Engineer: What is the target, and where is the site?

Analyst: It is a nucleoside 2-deoxyribosyltransferase from Planctomycetota. The site combines a loop, a helix just after it, and neighboring polar and charged residues.

Engineer: The target sequence is: MLHVYLAGAVRGTHGGWRDRIPRIDNVCFLHPGAAIPGPDPERRTELYGPADRLAVKRCDVLLAYCDRIEAGHGTAVEIGMAVALGKEVMIVCPSEETRYVWRFAVGCTPTVYSRLEDAIDVIRYAAGQVSGTARCAAT

The starting nanobody, our current lead, is: QVQLQESGGGLVQPGGSLRLSCAASGTDLSRNPTGWYRQAPGKERELVASITSRGRAYYAESVEGRFTISRDNVKNTLYLQMNSLKPEDTAMYYCRDMSRDSWGQGTQVTVSS

Backbone model:
């Protein structure tokens, strides 16, 4: 089972990107931020932070969708944690502007895609190369 | 301006081998994830093999063990070594820079007795 942490906007105009990700055999997508209900969950970081750190530590791959030109500090922290832990980090910058905005993260890991679908195709093939029966653990 | 030019396609017998090349300009293949795609008649274009900037390769299940993607950073050229070719491998093959969303024109591979 390949564990993939999904870093990126959780809500608002940019928050729907996770809906574009299909179910994939042998892939467990980790979404700890999406489990906190209600408006303004960023004010509930005491519930969020420990679960997010554990999910990043448990992942094989961090997939970051970097479509915002403002904000994104949570995503940047998660990218930094994944790089420091030696995880495979895949960054999607859908435009030249986002590629520039996220240039520090790009410099730390040059695996940068222009389209989410391409990163997903690579993940699908990576999951086909992983043997084992490990369960999906979304905590 | 990114330009990608494929070569090395042709007609080959089942069990044969071909090596595709993709010469790049206007982009540095050593810095971008790149890949080979194929499209058979009446089918959707599919990713066949991908290689990351750090050199890690990924393959479609249908070609794993038979195809090898590689990159020559000095020549800025992407390769696909295709061994044990099958009629099912018949397709137009395209080189792509996945970071710049740029495509080559394609080279035809035909596997036929």

Analyst: Numbering runs sequentially along each chain, with no antibody scheme. Every structure and change in binding here is computed, not measured.

Engineer: Binder Pro33 rests on target Val112 and Tyr113. Met98 touches Tyr113 and Asp118 and hydrogen-bonds through its backbone to Ser114, while Arg100 pairs with Glu96. What is P33L+M98F+R100S likely to do to binding?

Analyst: Likely diminish it greatly. No reliable pose emerges, so the contacts cannot identify a cause.

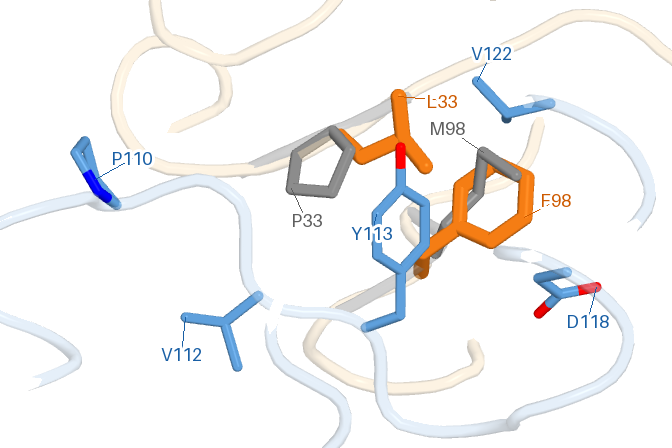
M98F and P33L are overlaid on the lead's pose near target Val112, Tyr113 and Asp118, with old side chains gray, new ones orange and target residues blue. Throughout, dashed lines are the polar contacts of just the one model drawn; some don't hold up in repeat predictions, and the text doesn't count them.

Engineer: Binder Tyr58 lies against target Val122 and Ala126. Changing it along with Pro33 and Met98, does P33M+Y58I+M98K lose or gain affinity?

Analyst: It loses heavily in the prediction, and its placement is uncertain. Lysine may sit poorly against target Tyr113, but no mutation is isolated.

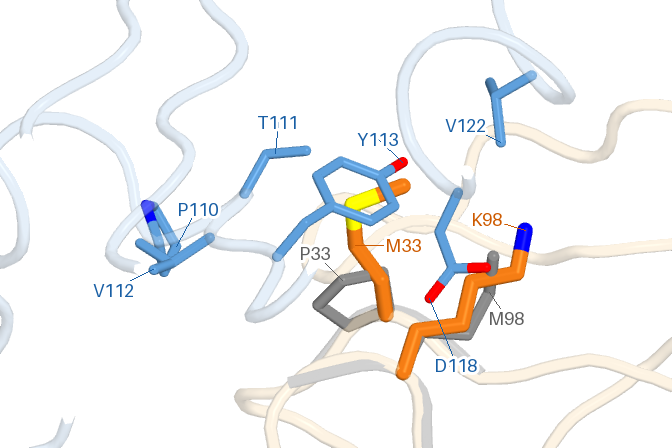
M98K and P33M are overlaid on the lead's pose near target Val112, Tyr113 and Asp118.

Engineer: Binder Asp28 and Ser30, in CDR1, have no steady target contact. Determine whether binding rises after D28I+S30R+M98F.

Analyst: No, predicted binding falls. Phe98 keeps methionine's contacts. Elsewhere, binder Ser53 gains a hydrogen bond to target Thr111, but Ser99 loses its bond to target Arg99, and Asp101 approaches target Asp118. That repulsion may contribute.

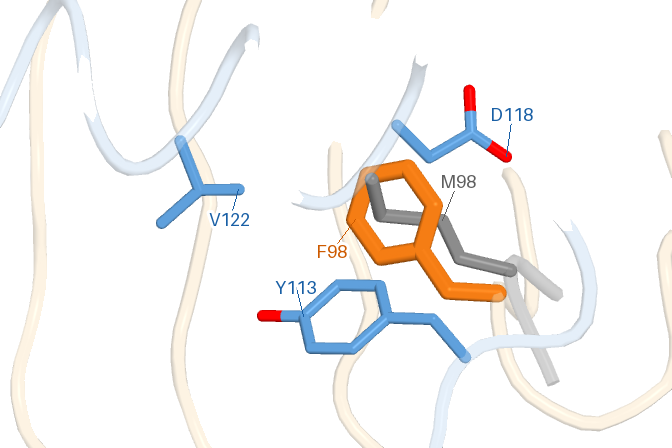
M98F is shown beside target Tyr113, Asp118 and Val122.

Engineer: Binder Thr34 also lacks a steady contact, unlike Pro33 beside it. Does P33A+T34I+M98F leave affinity intact?

Analyst: Yes, predicted affinity is about the same, so the lead stays. Ala33 touches target Thr111 and Tyr113, Phe98 again preserves its contacts, and binder Arg56 loses its salt bridge to Glu88. Phenylalanine at 98 seems tolerable, at least in this company.

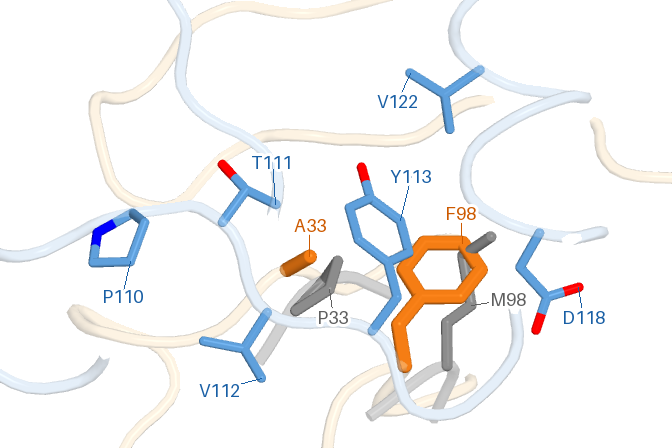
M98F and P33A are shown near target Thr111, Tyr113 and Asp118.

Engineer: Binder Arg31 grazes target Pro110. Does R31V+M98V+R100Y, which also alters the CDR3 contacts with Tyr113 and Glu96, weaken or strengthen binding?

Analyst: It weakens predicted binding sharply, leaving no dependable pose. Valine's shorter reach or the removal of Arg100's charge could matter, but these cannot be separated.

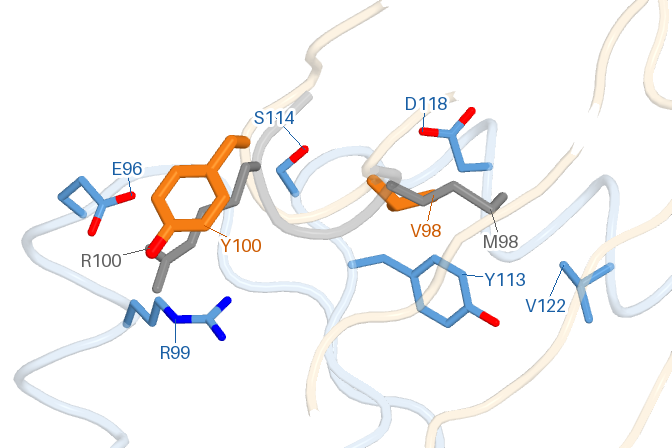
M98V and R100Y are overlaid on the lead's pose near target Glu96, Arg99 and Tyr113.

Engineer: Next to Tyr58, binder Tyr59 skims target Tyr125 and Gln129. Binder Ser99 hydrogen-bonds to target Arg99 and the Val112 backbone. What is Y58I+Y59N+S99I likely to do?

Analyst: Likely reduce binding a great deal. The model cannot place it convincingly. Losing aromatic surface by the helix and crowding the target loop are both possible reasons.

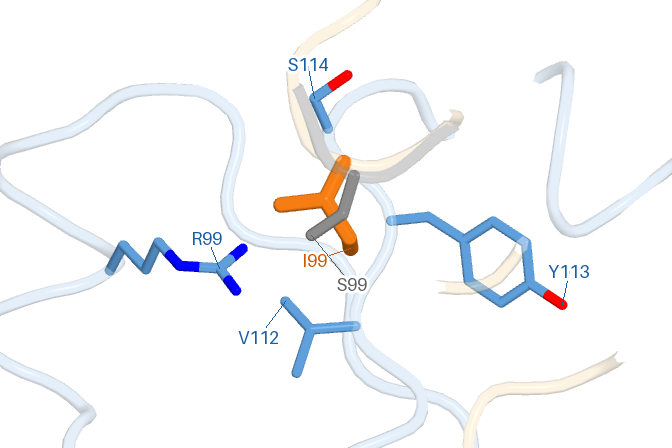
S99I is overlaid on the lead's pose near target Arg99, Val112 and Ser114.

Engineer: Binder Ser53 touches target Pro110, and binder Arg96 forms a salt bridge with Asp118, close to target Arg115. Does S53A+R96N+S99T lose or gain affinity?

Analyst: It is predicted to lose a lot, again without a trustworthy pose. Asparagine cannot form that salt bridge, though the other mutations may share the blame.

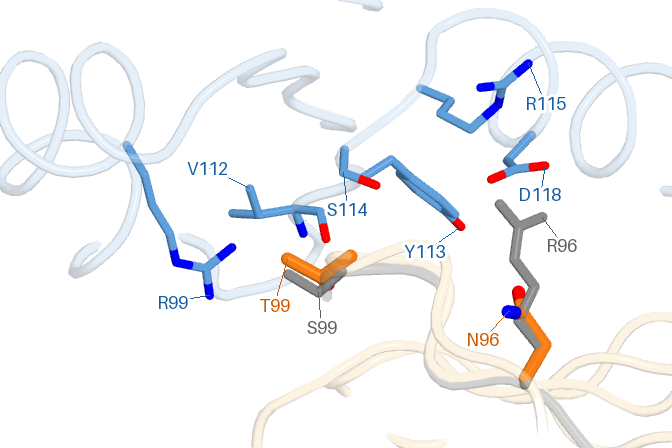
S99T and R96N are overlaid on the lead's pose near target Arg99, Val112 and Asp118.

Engineer: Binder Arg54, in CDR2, leans on target Pro110. Determine whether binding rises after R54K.

Analyst: No, it stays about flat in the prediction, and the lead is unchanged. Lysine keeps the contact, presumably because either long side chain can lie against proline.

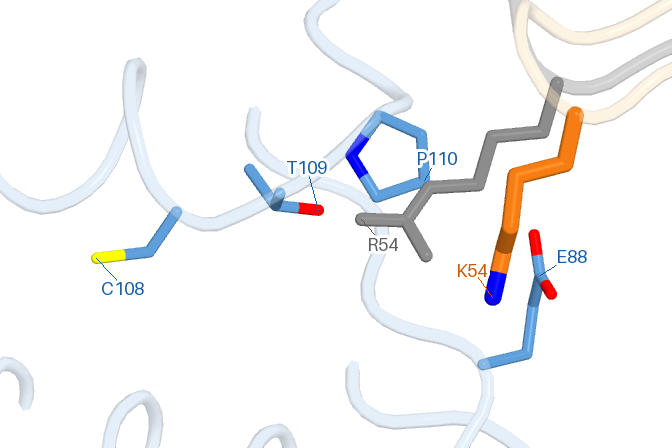
R54K is shown near target Glu88 and Pro110.

Engineer: Binder Thr52, also in CDR2, only brushes target Thr111. Does T52H leave affinity intact?

Analyst: No, predicted affinity drops. Histidine presses against Thr111 and hydrogen-bonds to it and to Glu88, while binder Arg56 loses its bridge to Glu88. The new bonds may not repay the cost of taking polar groups out of water.

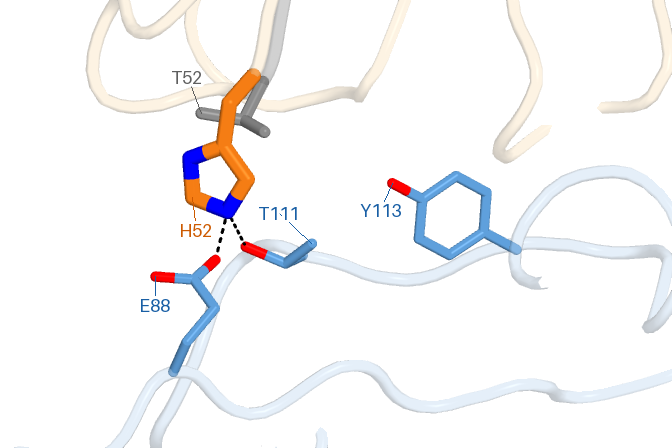
T52H is shown beside target Glu88, Thr111 and Tyr113.

Engineer: At that same threonine, does T52I weaken or strengthen binding?

Analyst: It strengthens predicted binding and becomes the current lead. Isoleucine settles against target Thr111. Binder Arg54 replaces Arg56 as Glu88's partner, and Met98 loses contact with Asp118. Nonpolar contact seems to suit this spot better than histidine's hydrogen bonds, although the replacement salt bridge may also help.

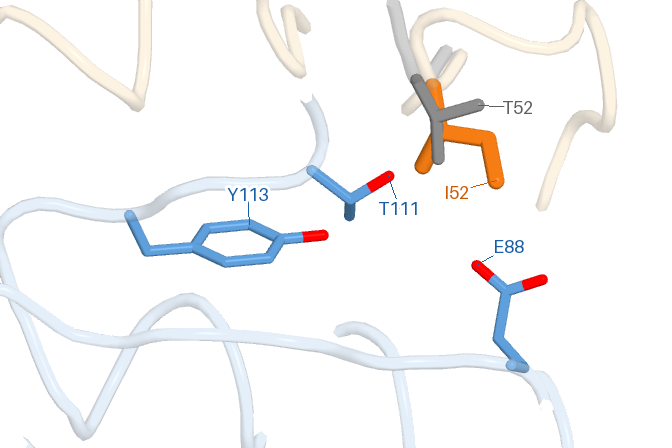
T52I is shown beside target Glu88, Thr111 and Tyr113.

Engineer: With Ile52 carried forward, binder Tyr59 lightly touches target Tyr125. What is Y59F likely to do to binding?

Analyst: Likely nothing much, so Tyr59 stays. Phenylalanine grazes target Tyr125 and Gln129, and binder Arg56 regains Glu88. The hydroxyl appears dispensable at this edge.

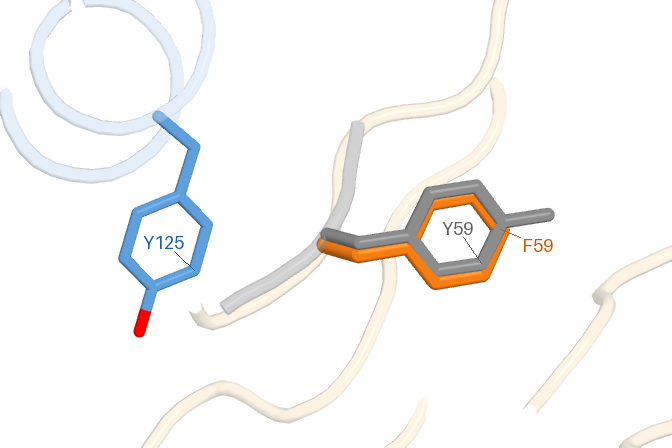
Y59F is shown beside target Tyr125.

Engineer: Binder Arg96, in CDR3, still pairs with target Asp118 near the like-charged Arg115. Does R96I lose or gain affinity?

Analyst: It loses predicted affinity. Isoleucine hardly reaches Asp118, and binder Ile52 loses contact with Thr111. The salt bridge apparently outweighs any repulsion from Arg115.

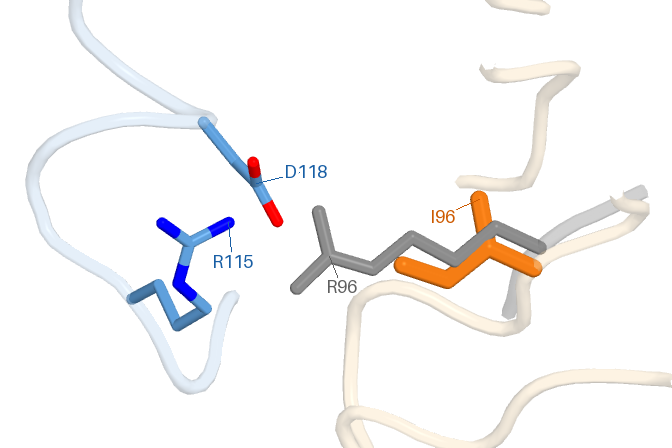
R96I is shown near target Arg115 and Asp118.

Engineer: Binder Ser53 meets target Pro110, Tyr58 meets Val122 and Ala126, and Asp101 lies against Arg115. Determine whether binding rises after S53N+Y58F+D101Y.

Analyst: Yes, predicted binding rises, and all three mutations enter the current lead. Asn53 keeps Pro110, and Phe58 adds target Tyr125 to its contacts. Tyr101 lies across Pro94, Ser95, Glu96 and Ser114, hydrogen-bonding to the Cys93 and Ser95 backbones. Binder Arg96 gains a bond to Ser114, while Ser99 loses its earlier hydrogen bonds. Tyrosine's broad ring and polar tip plausibly suit this loop, but its share of the gain is unknown.

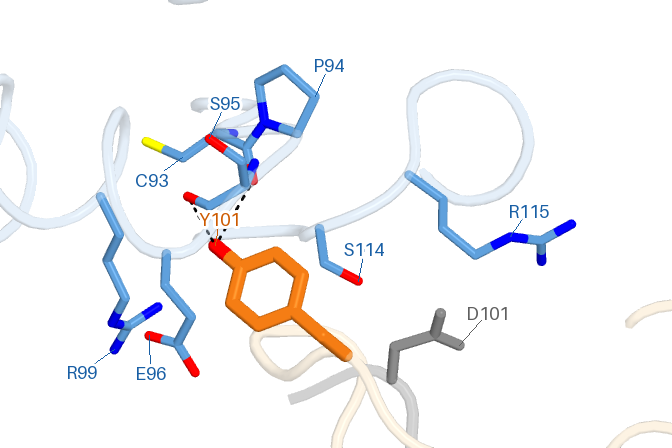
D101Y is shown among target Cys93, Pro94, Ser95, Glu96 and Ser114.

Engineer: Binder Arg96 now contacts target Ser114 and Arg115 as well as Asp118. Does R96K leave affinity intact?

Analyst: No, modelled affinity drops. Lysine keeps the Ser114 hydrogen bond but loses the salt bridge and the Arg115 contact. Charge alone seems insufficient; arginine's reach and broad guanidinium group probably matter.

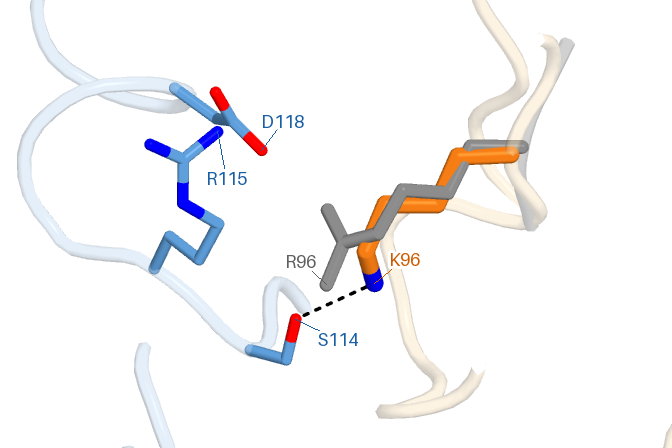
R96K is shown near target Ser114, Arg115 and Asp118.

Engineer: Binder Ile52 touches target Thr111, Phe58 the helix, and Tyr101 the loop around Pro94. Does I52T+F58I+Y101T weaken or strengthen binding?

Analyst: It greatly weakens predicted binding. Thr52 has no steady contact, and Ile58 misses Ala126. Thr101 touches Ser95 and bonds to target Glu96 but gives up Cys93, Pro94 and Ser114. Binder Pro33 and Leu47 also lose contacts. The smaller side chains probably loosen the fit together.

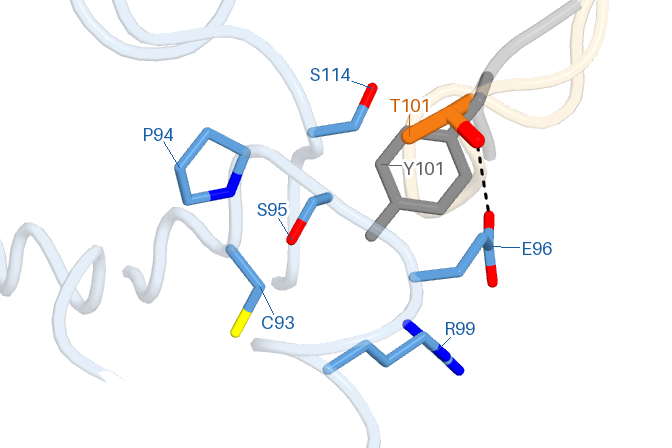
Y101T is shown near target Pro94, Ser95 and Glu96.

Engineer: Binder Met98 lies on target Tyr113 and Asp118, Ser99 touches Val112 and bonds through its backbone to target Arg99, and Tyr101 covers Pro94. What is M98F+S99K+Y101Q likely to do?

Analyst: Likely diminish binding severely, with no credible pose. Since Phe98 seems tolerable in another mutant, suspicion falls on lysine near target Arg99 or the missing tyrosine ring.

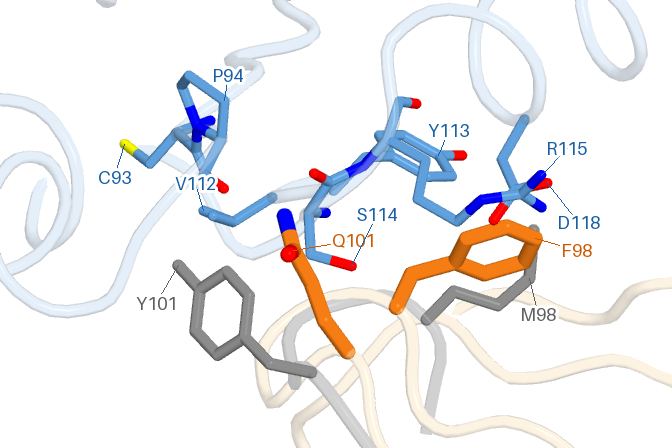
Y101Q and M98F are overlaid on the lead's pose near target Pro94, Tyr113 and Asp118.

Engineer: Which design is best overall?

Analyst: The one carrying T52I+S53N+Y58F+D101Y. It is predicted to bind better than the start, with a confidently modelled interface.

Its sequence is: QVQLQESGGGLVQPGGSLRLSCAASGTDLSRNPTGWYRQAPGKERELVASIINRGRAFYAESVEGRFTISRDNVKNTLYLQMNSLKPEDTAMYYCRDMSRYSWGQGTQVTVSS

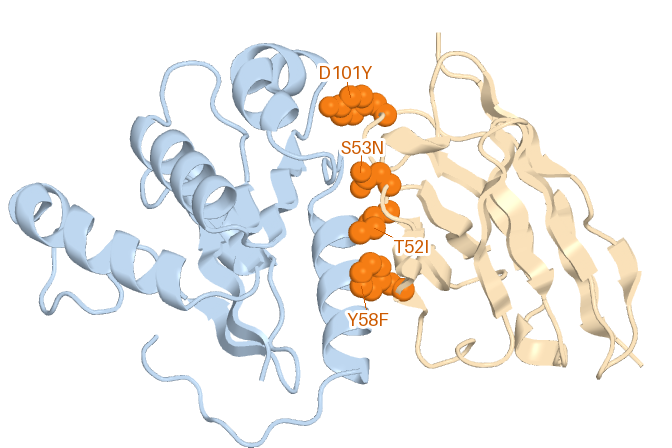
The whole final complex is shown with the target pale blue, the binder pale orange and side chains that differ from the start as orange spheres.

Engineer: What does this target want from a binder?

Analyst: The predictions favor arginine at binder position 96, paired with target Asp118, and isoleucine at 52 against Thr111. These have the clearest support, from single mutations. Combined mutations suggest tyrosine at 101 over the Pro94 loop and an aromatic ring at 58 against Val122, Tyr125 and Ala126.

In the model, binder Pro33 and Met98 hold the loop around target Tyr113, with the backbone at 98 bonding to Ser114. Framework Tyr37 meets Asp118, and Leu47 and Ala60 meet Tyr125. Conservative changes at 54 and 59 appear neutral.

The predictions disfavor histidine at 52 and isoleucine or lysine at 96. Isoleucine at 58, bulky residues at 33, and replacements for Ser99, Arg100 or Tyr101 also warrant caution, though they appear only alongside other mutations.